# Side-chain swaps in a nanobody against a DUF1320 protein

The target is a DUF1320 domain-containing protein from Thiotrichaceae, possibly a single domain of the full protein. The site spans several helices and an adjoining loop and short strand. The binder is a nanobody, whose binding loops are called CDR1, CDR2 and CDR3.

Target sequence: MSYTSKDEIISFYDAAEMEDVTDAHINLIINQTDELINSYLAPTGRYLLPLDPVPNLIKTIATDIARWEVVSDGRIYDELRLKGLETRYNNGLKLLQAINAGTLSLNGHEQSNAIISYVSPARIFTQETLESF

Starting nanobody: QVQLQESGGGLVQPGGSLRLSCAASGDTSNIKRVGWYRQAPGHQRELVAVKSSNLPPGYTESVKGRFTISRDNARKMVYLQMNSLKPEDTAVYYCNARAIRRIAGYIKFEHYWGQGTQVTVSS

Predicted structure:
Amino acid sequence: MSYTSKDEIISFYDAAEMEDVTDAHINLIINQTDELINSYLAPTGRYLLPLDPVPNLIKTIATDIARWEVVSDGRIYDELRLKGLETRYNNGLKLLQAINAGTLSLNGHEQSNAIISYVSPARIFTQETLESF
Amino acid sequence: QVQLQESGGGLVQPGGSLRLSCAASGDTSNIKRVGWYRQAPGHQRELVAVKSSNLPPGYTESVKGRFTISRDNARKMVYLQMNSLKPEDTAVYYCNARAIRRIAGYIKFEHYWGQGTQVTVSS
Repeated sequence: MSYTSKDEIISFYDAAEMEDVTDAHINLIINQTDELINSYLAPTGRYLLPLDPVPNLIKTIATDIARWEVVSDGRIYDELRLKGLETRYNNGLKLLQAINAGTLSLNGHEQSNAIISYVSPARIFTQETLESF
Repeated sequence: QVQLQESGGGLVQPGGSLRLSCAASGDTSNIKRVGWYRQAPGHQRELVAVKSSNLPPGYTESVKGRFTISRDNARKMVYLQMNSLKPEDTAVYYCNARAIRRIAGYIKFEHYWGQGTQVTVSS
């Protein structure tokens, strides 16, 4: 499972900018991006990784990180356009840092098992006992 | 403006280890990405390992867990530690660097290659 895709990455660029980019390298960047994102999420203990389904925020962050990384495969770019992409990359990292710190949550994607482990002896037998927490 | 010089290749038995080194000289301050590629006879050059400031090290699947890329910016060195070598790893290994240069409203990436170092894994 991948947080972004080749099509999402290359849609930022024109064909001339992507002339020297290979599928093998794009796939590597996708995997590296997944690893980076998971490295921010895993220490929280709050998420089953890899995230599935992929939250829209994570897909956006992964796409921006991967787009910024693939820049080095090309040759020449308009500076203002790349500055915009760099800004999105940096904002994505700030969001990941906030998730890592617990100040931002991926609502609806947290592991219920962490809560279950505090109360799990009763969970198997009644739902109302679990809801009283 | 960047020159790359590989060393550390050689003949090794299967299961052995080698450490490749790549010395960078010239204007190295703008290098944003370093990597190792390899080319076996009759094959296209393929990516082996890559390290940028943006992402964790990346490895092609066939070497993951066996090879480690590292970079020492103070010494201007890039390394590839190769463990558990297999005959399929036999190739010429090339160091690669990609550096940024700003030109009047544009950003250019310049790609630099070393001359290559031969790695031969045979029983």

Residues are numbered sequentially along each chain, not by an antibody scheme. Every structure and outcome here is a computer prediction, with no laboratory measurement behind it. All swaps are in the nanobody, and each mutant is compared with the baseline, the best design so far.

## Leucine in place of Gly58, serine in place of Arg98

Q: Gly58 in CDR2 grazes target Leu28 and Gln32. Arg98 in CDR3 forms a salt bridge with target Asp73 and hydrogen-bonds to the Ser72 backbone. How does this mutant fare?

A: It ranks far worse. Leu58 packs against target Ile29 and Gln32, but Ser98 only brushes Ser72. The pose shifts, and binder Ser52 and Asn54 lose their hydrogen bonds to target Glu69. Either added bulk or lost charge could be responsible.

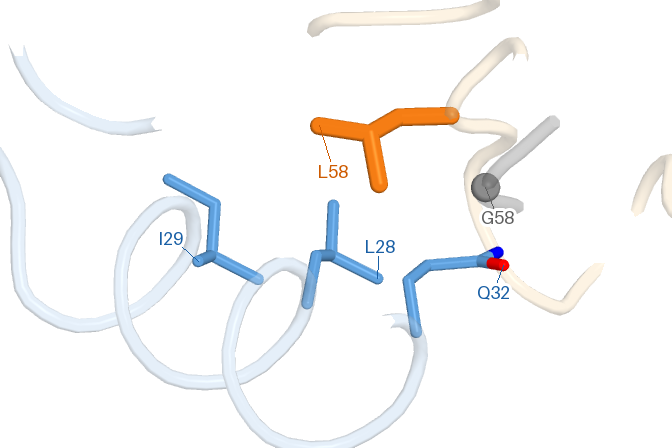
Leucine in place of Gly58 by target Leu28, Ile29 and Gln32, with the old side chain gray, the new one orange and target residues blue. Each close-up shows one of several predicted models, with close polar atoms joined by dashes; some don't hold up in repeat predictions, and the text doesn't count them.

## Serine in place of Arg33

Q: Arg33 in CDR1 hydrogen-bonds to target His25 and Ser72 and pairs with Asp73. What happens with serine?

A: Predicted binding is much weaker. Ser33 scarcely reaches target Ser72, and binder Asn54 and Phe109 also lose hydrogen bonds. Serine is probably too short to fill this position.

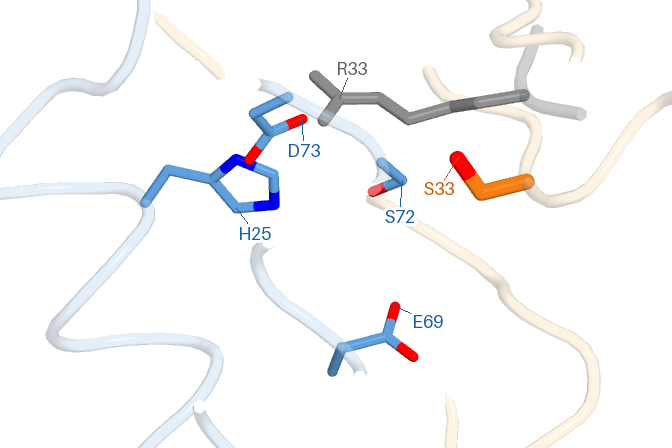
Serine in place of Arg33, with target His25, Glu69, Ser72 and Asp73.

## Valine in place of Phe109

Q: Phe109 in CDR3 rests on target Val71, Ser72 and Tyr77 and bonds backbone to backbone with Arg75. What does a smaller side chain do?

A: The mutant ranks better and becomes the baseline. Val109 keeps those contacts and adds packing against target Gly74 and Arg75. A compact, branched residue that favors extended backbone may sit more snugly along this loop.

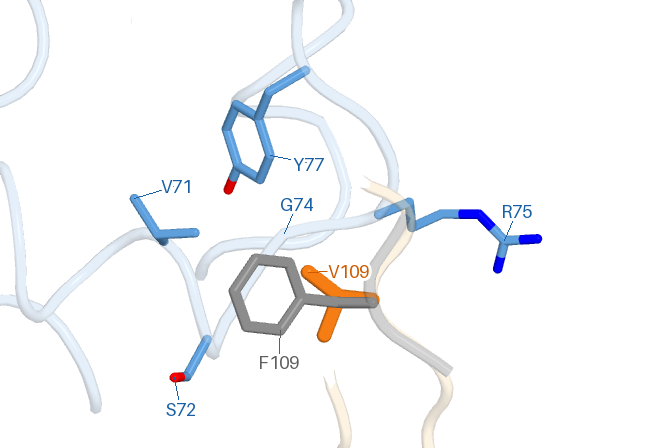
Valine in place of Phe109, with target Val71, Ser72, Gly74, Arg75 and Tyr77.

## Serine in place of Leu55, glutamine in place of Lys108

Q: Leu55 in CDR2 nestles against target Gln32, Leu36 and Glu69, while Lys108 in CDR3 skims Arg75 and Ile76. What follows when both change?

A: The mutant comes out far behind in the prediction, which finds no reliable pose. Losing leucine's nonpolar packing is a plausible cause, though this pair alone cannot establish it.

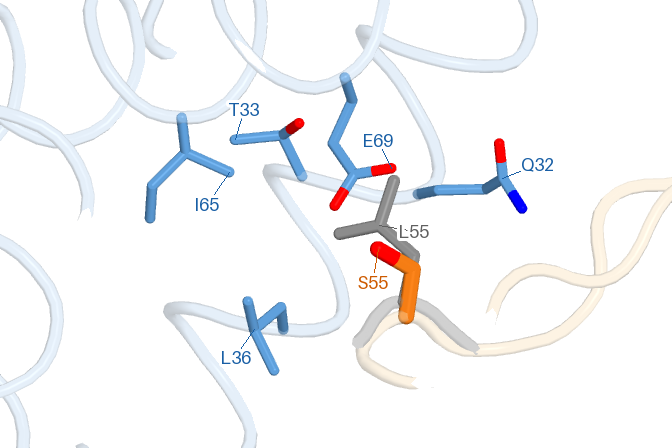
Serine in place of Leu55, laid onto the earlier pose, with target Gln32, Leu36, Ile65 and Glu69.

## Glutamine in place of Lys108

Q: Lys108 has only glancing contact with target Arg75 and Ile76. How does this swap fare alone?

A: It ranks about the same, so the baseline stays. Gln108 touches those residues just as lightly, which points to Ser55 as the trouble in the previous mutant.

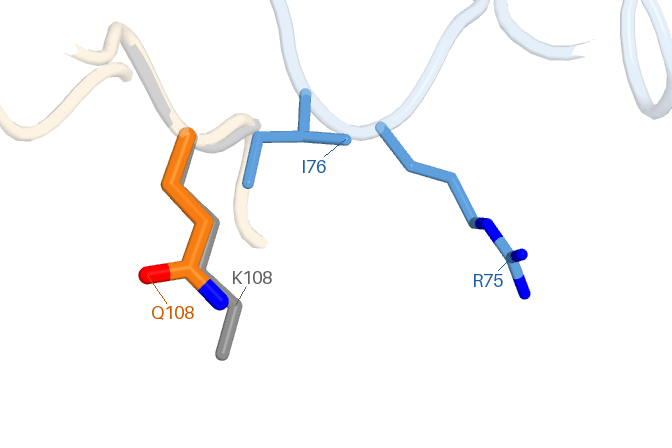
Glutamine in place of Lys108, with target Arg75 and Ile76.

## Valine in place of Pro56, valine in place of Ile100, proline in place of Arg102

Q: Pro56 in CDR2 lies against target Gln32, Glu35 and Leu36. In CDR3, Ile100 brushes target Val71 and Arg102 pairs with Glu79. What is the combined effect?

A: The mutant underperforms badly in silico. Val56 keeps a backbone bond to target Gln32 but packs only on Glu35, Val100 makes no lasting contact, and Pro102 cannot form the salt bridge. Any of these losses may contribute.

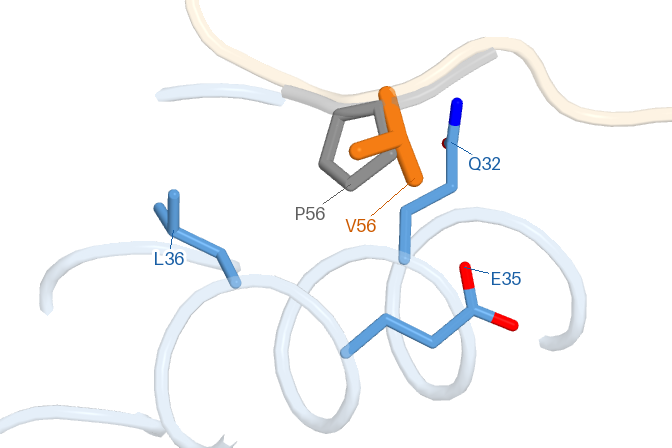
Valine in place of Pro56, with target Gln32, Glu35 and Leu36.

## Tyrosine in place of Arg33, phenylalanine in place of Leu55

Q: Arg33 meets target Ser72 and Asp73, and Leu55 meets Gln32, Leu36 and Glu69. How do aromatic rings compare?

A: Predicted binding is essentially unchanged, and neither swap is kept. Tyr33 packs on target His25 and Ser72 without a salt bridge, while Phe55 additionally reaches Ile29, Thr33 and Ile65. Broader packing, or a new salt bridge from binder Lys32 to target Glu69, may offset the loss.

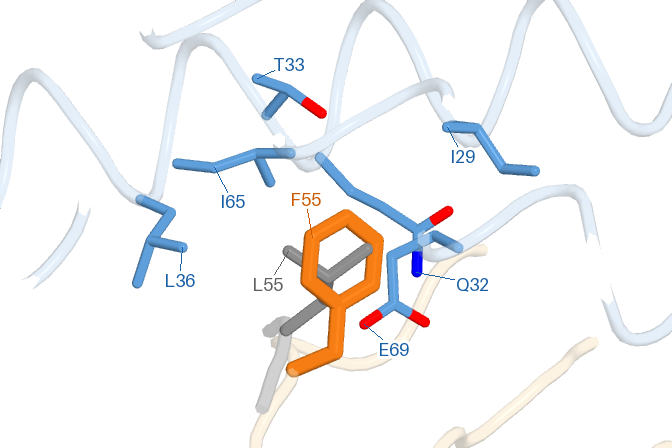
Phenylalanine in place of Leu55, with target Ile29, Gln32, Thr33, Leu36, Ile65 and Glu69.

## Asparagine in place of Tyr59

Q: Tyr59 in CDR2 makes faint contact with target Leu28. What does asparagine change?

A: The mutant ranks worse. Asn59 makes the same faint contact, so the direct interaction explains little. Binder Tyr37 loses its hold on target His25 as Arg33 gains one, hinting at an indirect effect.

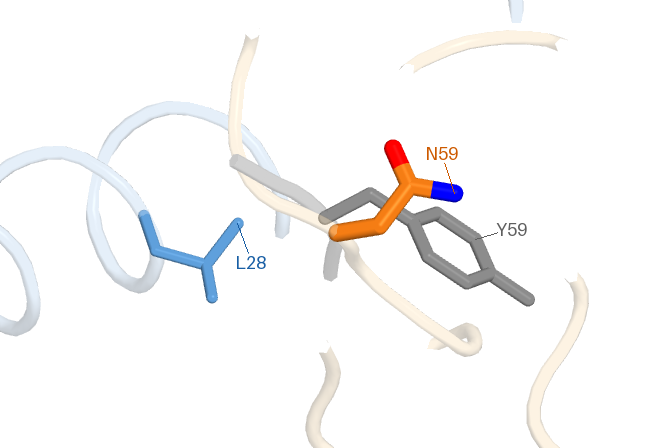
Asparagine in place of Tyr59, with target Leu28.

## Glutamate in place of Asn54

Q: Asn54 in CDR2 packs against target Tyr89 and hydrogen-bonds to it. What does a negative charge do here?

A: The prediction comes out level, leaving the baseline in place. Glu54 retains the packing but loses the hydrogen bond and sits near the like charge of target Glu69. The contacts do not explain why this is tolerated.

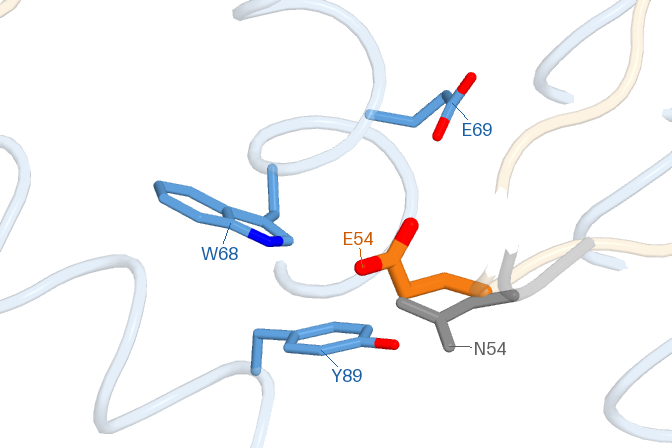
Glutamate in place of Asn54, with target Trp68, Glu69 and Tyr89.

## Glycine in place of Val50

Q: Val50 in CDR2 leans on target Leu28. What happens without its side chain?

A: The ranking hardly moves, and Val50 stays. Gly50 gives up the packing but makes a backbone hydrogen bond to target Gln32, which may compensate.

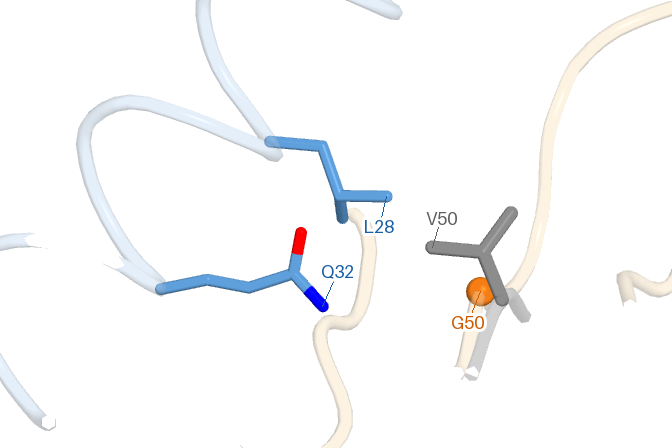
Glycine in place of Val50, with target Leu28 and Gln32.

## Phenylalanine in place of Arg33, glycine in place of Ile100

Q: Arg33 packs on target Ser72 and pairs with Asp73, and Ile100 grazes Val71. How does this combination rank?

A: It ranks far worse. Phe33 lies against target Ser72 and Asp73 with no polar group to offer them, and Gly100 just skims Gly74. The missing salt bridge or a floppier CDR3 could each be to blame.

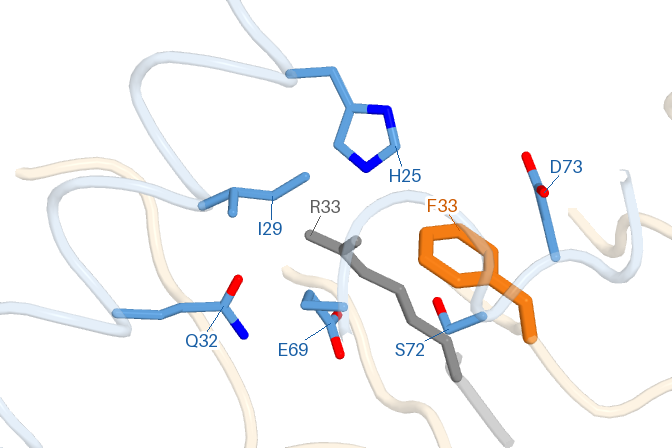
Phenylalanine in place of Arg33, with target His25, Glu69, Ser72 and Asp73.

## Valine in place of Ile107

Q: Ile107 in CDR3 bonds backbone to backbone with target Tyr77 and packs on Glu79 and Leu82. What does shortening it do?

A: Predicted binding holds steady, and the baseline is retained. Val107 preserves all these contacts, so isoleucine's extra carbon appears dispensable.

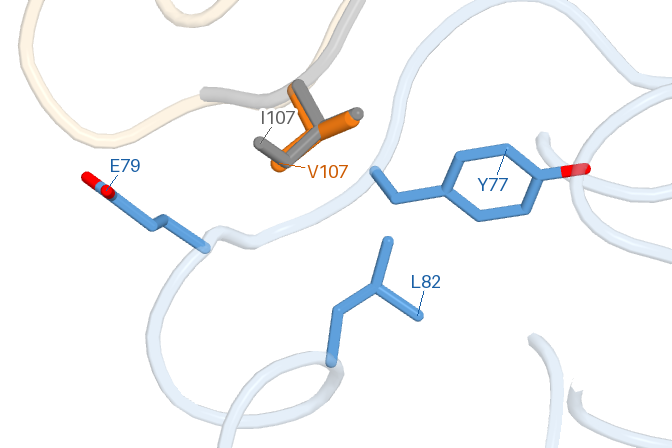
Valine in place of Ile107, with target Tyr77, Glu79 and Leu82.

## Aspartate in place of Leu55

Q: Leu55 sits against target Gln32, Leu36 and Glu69. How does an acidic residue compare?

A: Predicted binding is far weaker. The nanobody adopts a different pose, with Asp55 near the like charge of target Asp73. The original spot, partly greasy and bordered by Glu69, probably cannot accommodate a short, negative side chain.

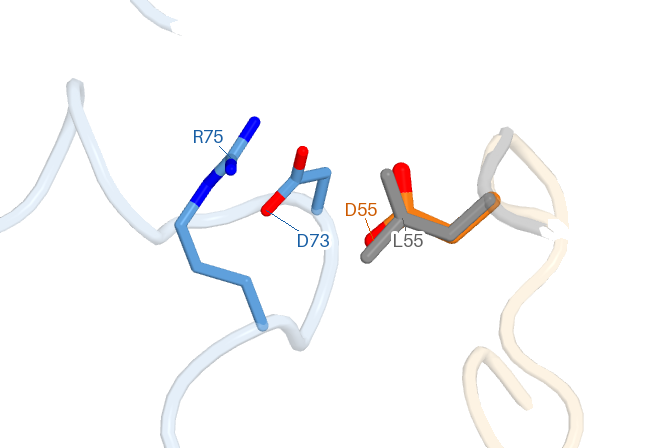
Aspartate in place of Leu55, with the old binder laid onto the new pose, by target Asp73 and Arg75.

## Phenylalanine in place of Pro56

Q: Pro56 packs on target Gln32, Glu35 and Leu36, and its backbone bonds to Gln32. What does a larger ring do?

A: The mutant comes out behind in the prediction. Phe56 keeps the backbone bond and trades packing on target Gln32 for Ser39. Proline's rigidity may help shape CDR2 in a way that bulk cannot replace.

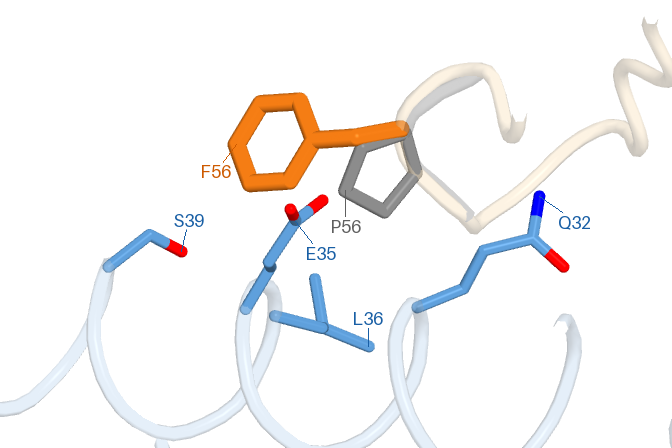
Phenylalanine in place of Pro56, with target Gln32, Glu35, Leu36 and Ser39.

## Histidine in place of Arg33, leucine in place of Tyr106

Q: Arg33 engages target Ser72 and Asp73, while Tyr106 in CDR3 covers Ile76. What is the outcome?

A: In silico, this mutant underperforms by a wide margin. His33 hydrogen-bonds to target Glu69 and Ser72 but lacks the Asp73 salt bridge, and binder Tyr37 leaves target His25. Leu106 still covers Ile76, so the shorter, mostly uncharged histidine is the likelier cause.

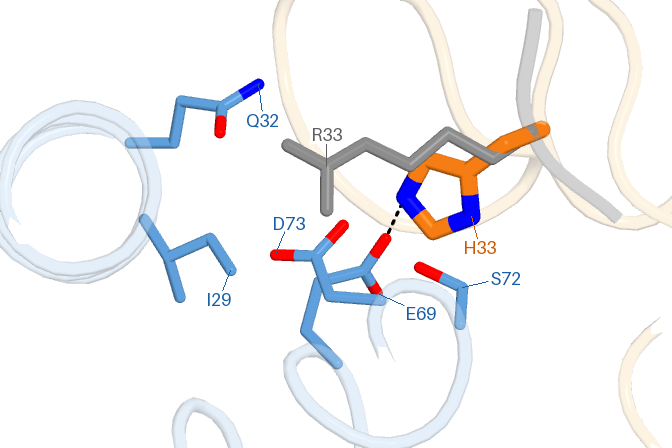
Histidine in place of Arg33, with target Glu69, Ser72 and Asp73.

## Leucine in place of Val50, leucine in place of Tyr106

Q: Val50 packs on target Leu28, and Tyr106 on Ile76. How do leucines fare at both positions?

A: The mutant outperforms the baseline in silico and replaces it. Each leucine keeps its predecessor's partner, so the contacts reveal no clear cause, though a closer nonpolar fit is possible. Neither swap can take sole credit, but the result adds to the suspicion of His33 in the previous mutant.

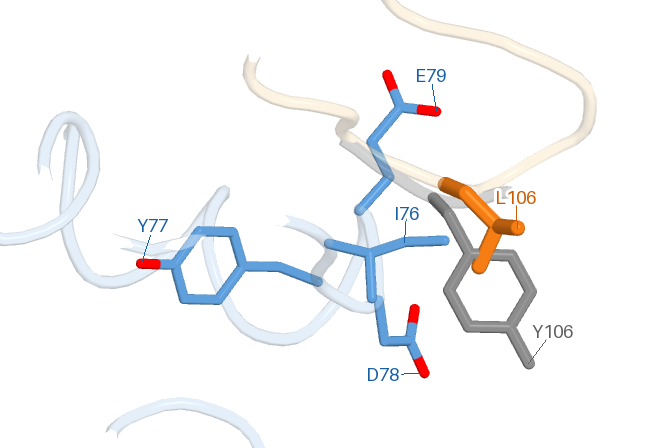
Leucine in place of Tyr106, with target Ile76, Tyr77, Asp78 and Glu79.

## Lysine in place of Arg33, phenylalanine in place of Ile100, glutamine in place of His111

Q: Arg33 now pairs with target Glu69 and Asp73, and Ile100 brushes Val71 and Ser72. His111 in CDR3 bonds to the backbone of target Gly74 and packs on Arg75. What do these swaps do together?

A: Predicted binding is stronger, and all three carry forward. Lys33 keeps the salt bridges and adds hydrogen bonds to target Ser72 and the Glu69 backbone. Phe100 packs on Val71 and Ser72, while Gln111 has no stable contact. Better polar pairing and fuller packing may both help, but their shares are unknown.

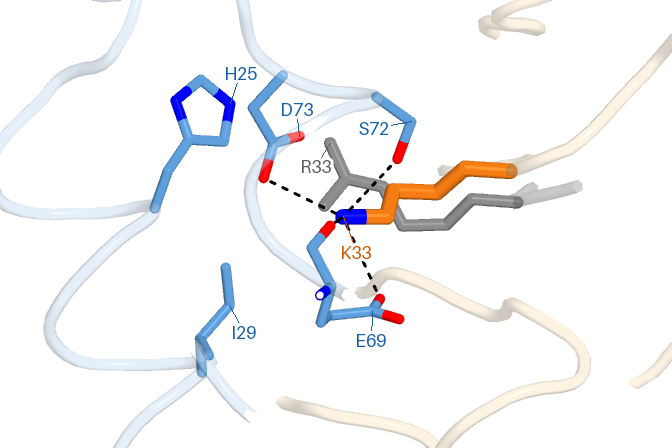
Lysine in place of Arg33, with target Glu69, Ser72 and Asp73.

## Asparagine in place of Leu55, tryptophan in place of Leu106, leucine in place of Val109

Q: Leu55 packs on target Gln32, Leu36, Ile65 and Glu69, Leu106 on Ile76, and Val109 along Ser72, Gly74 and Arg75. Where does this mutant rank?

A: It ranks far worse. Asn55 hydrogen-bonds to target Glu69 and Tyr89 but abandons Leu36 and Ile65. Trp106 adds contact with target Tyr77 and Asp78, and Leu109 with Asp73. Earlier polar swaps at position 55 make asparagine the main suspect, although it is not isolated here.

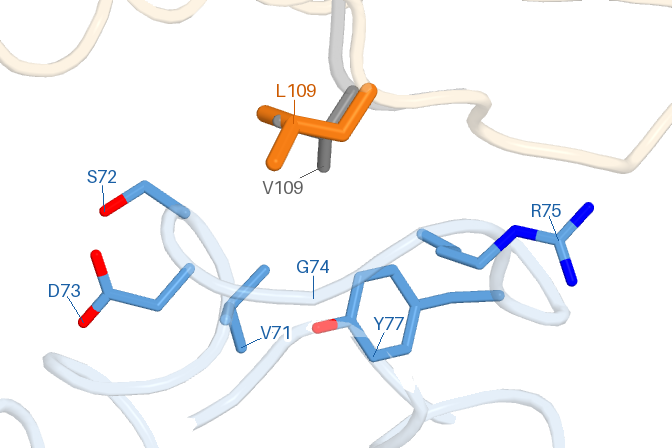
Leucine in place of Val109, with target Ser72, Asp73, Gly74 and Arg75.

## The resulting design

The best design carries Lys33, Leu50, Phe100, Leu106, Val109 and Gln111. It ranks far better than the starting nanobody, and its interface is predicted with confidence.

Final nanobody: QVQLQESGGGLVQPGGSLRLSCAASGDTSNIKKVGWYRQAPGHQRELVALKSSNLPPGYTESVKGRFTISRDNARKMVYLQMNSLKPEDTAVYYCNARAFRRIAGLIKVEQYWGQGTQVTVSS

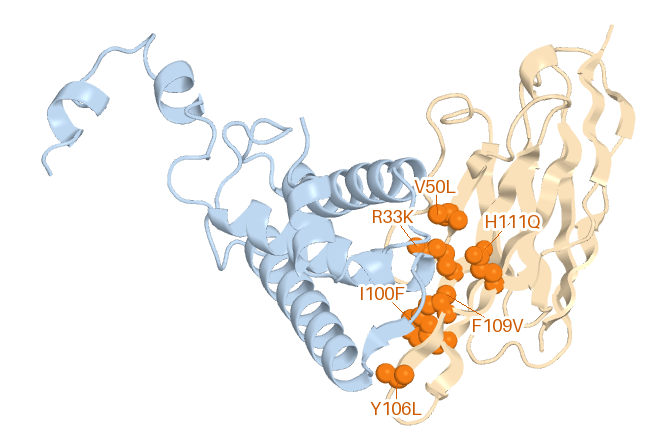
The final complex, with the target pale blue, the binder pale orange and side chains that differ from the start as orange spheres.

## What this target wants from a binder

On the helical face, the predictions favor a sizeable hydrophobic residue at binder position 55, against target Leu36 and Ile65, followed by proline at 56. Binder Leu47 and Leu50 cover target Leu28, and Tyr59 is worth keeping despite its light contact.

Near target Glu69, Ser72 and Asp73, they favor a long, positive side chain at binder position 33, although tyrosine is tolerated alongside Phe55. Binder Ser52, Asn54 and Arg98 supply further hydrogen bonds here.

Along the target's loop and strand, they favor a CDR3 that pairs backbone to backbone through positions 105, 107 and 109, with compact valine at 109. The best design also sets Phe100 against target Val71, Leu106 against Ile76 and Arg102 against Glu79. Binder positions 54, 107 and 108 accept the single swaps tried.

The predictions argue against small polar or acidic residues at 55, serine at 33 and phenylalanine at 56. Removing Arg98 or Arg102 also looks risky, though each is lost only in combination with other swaps.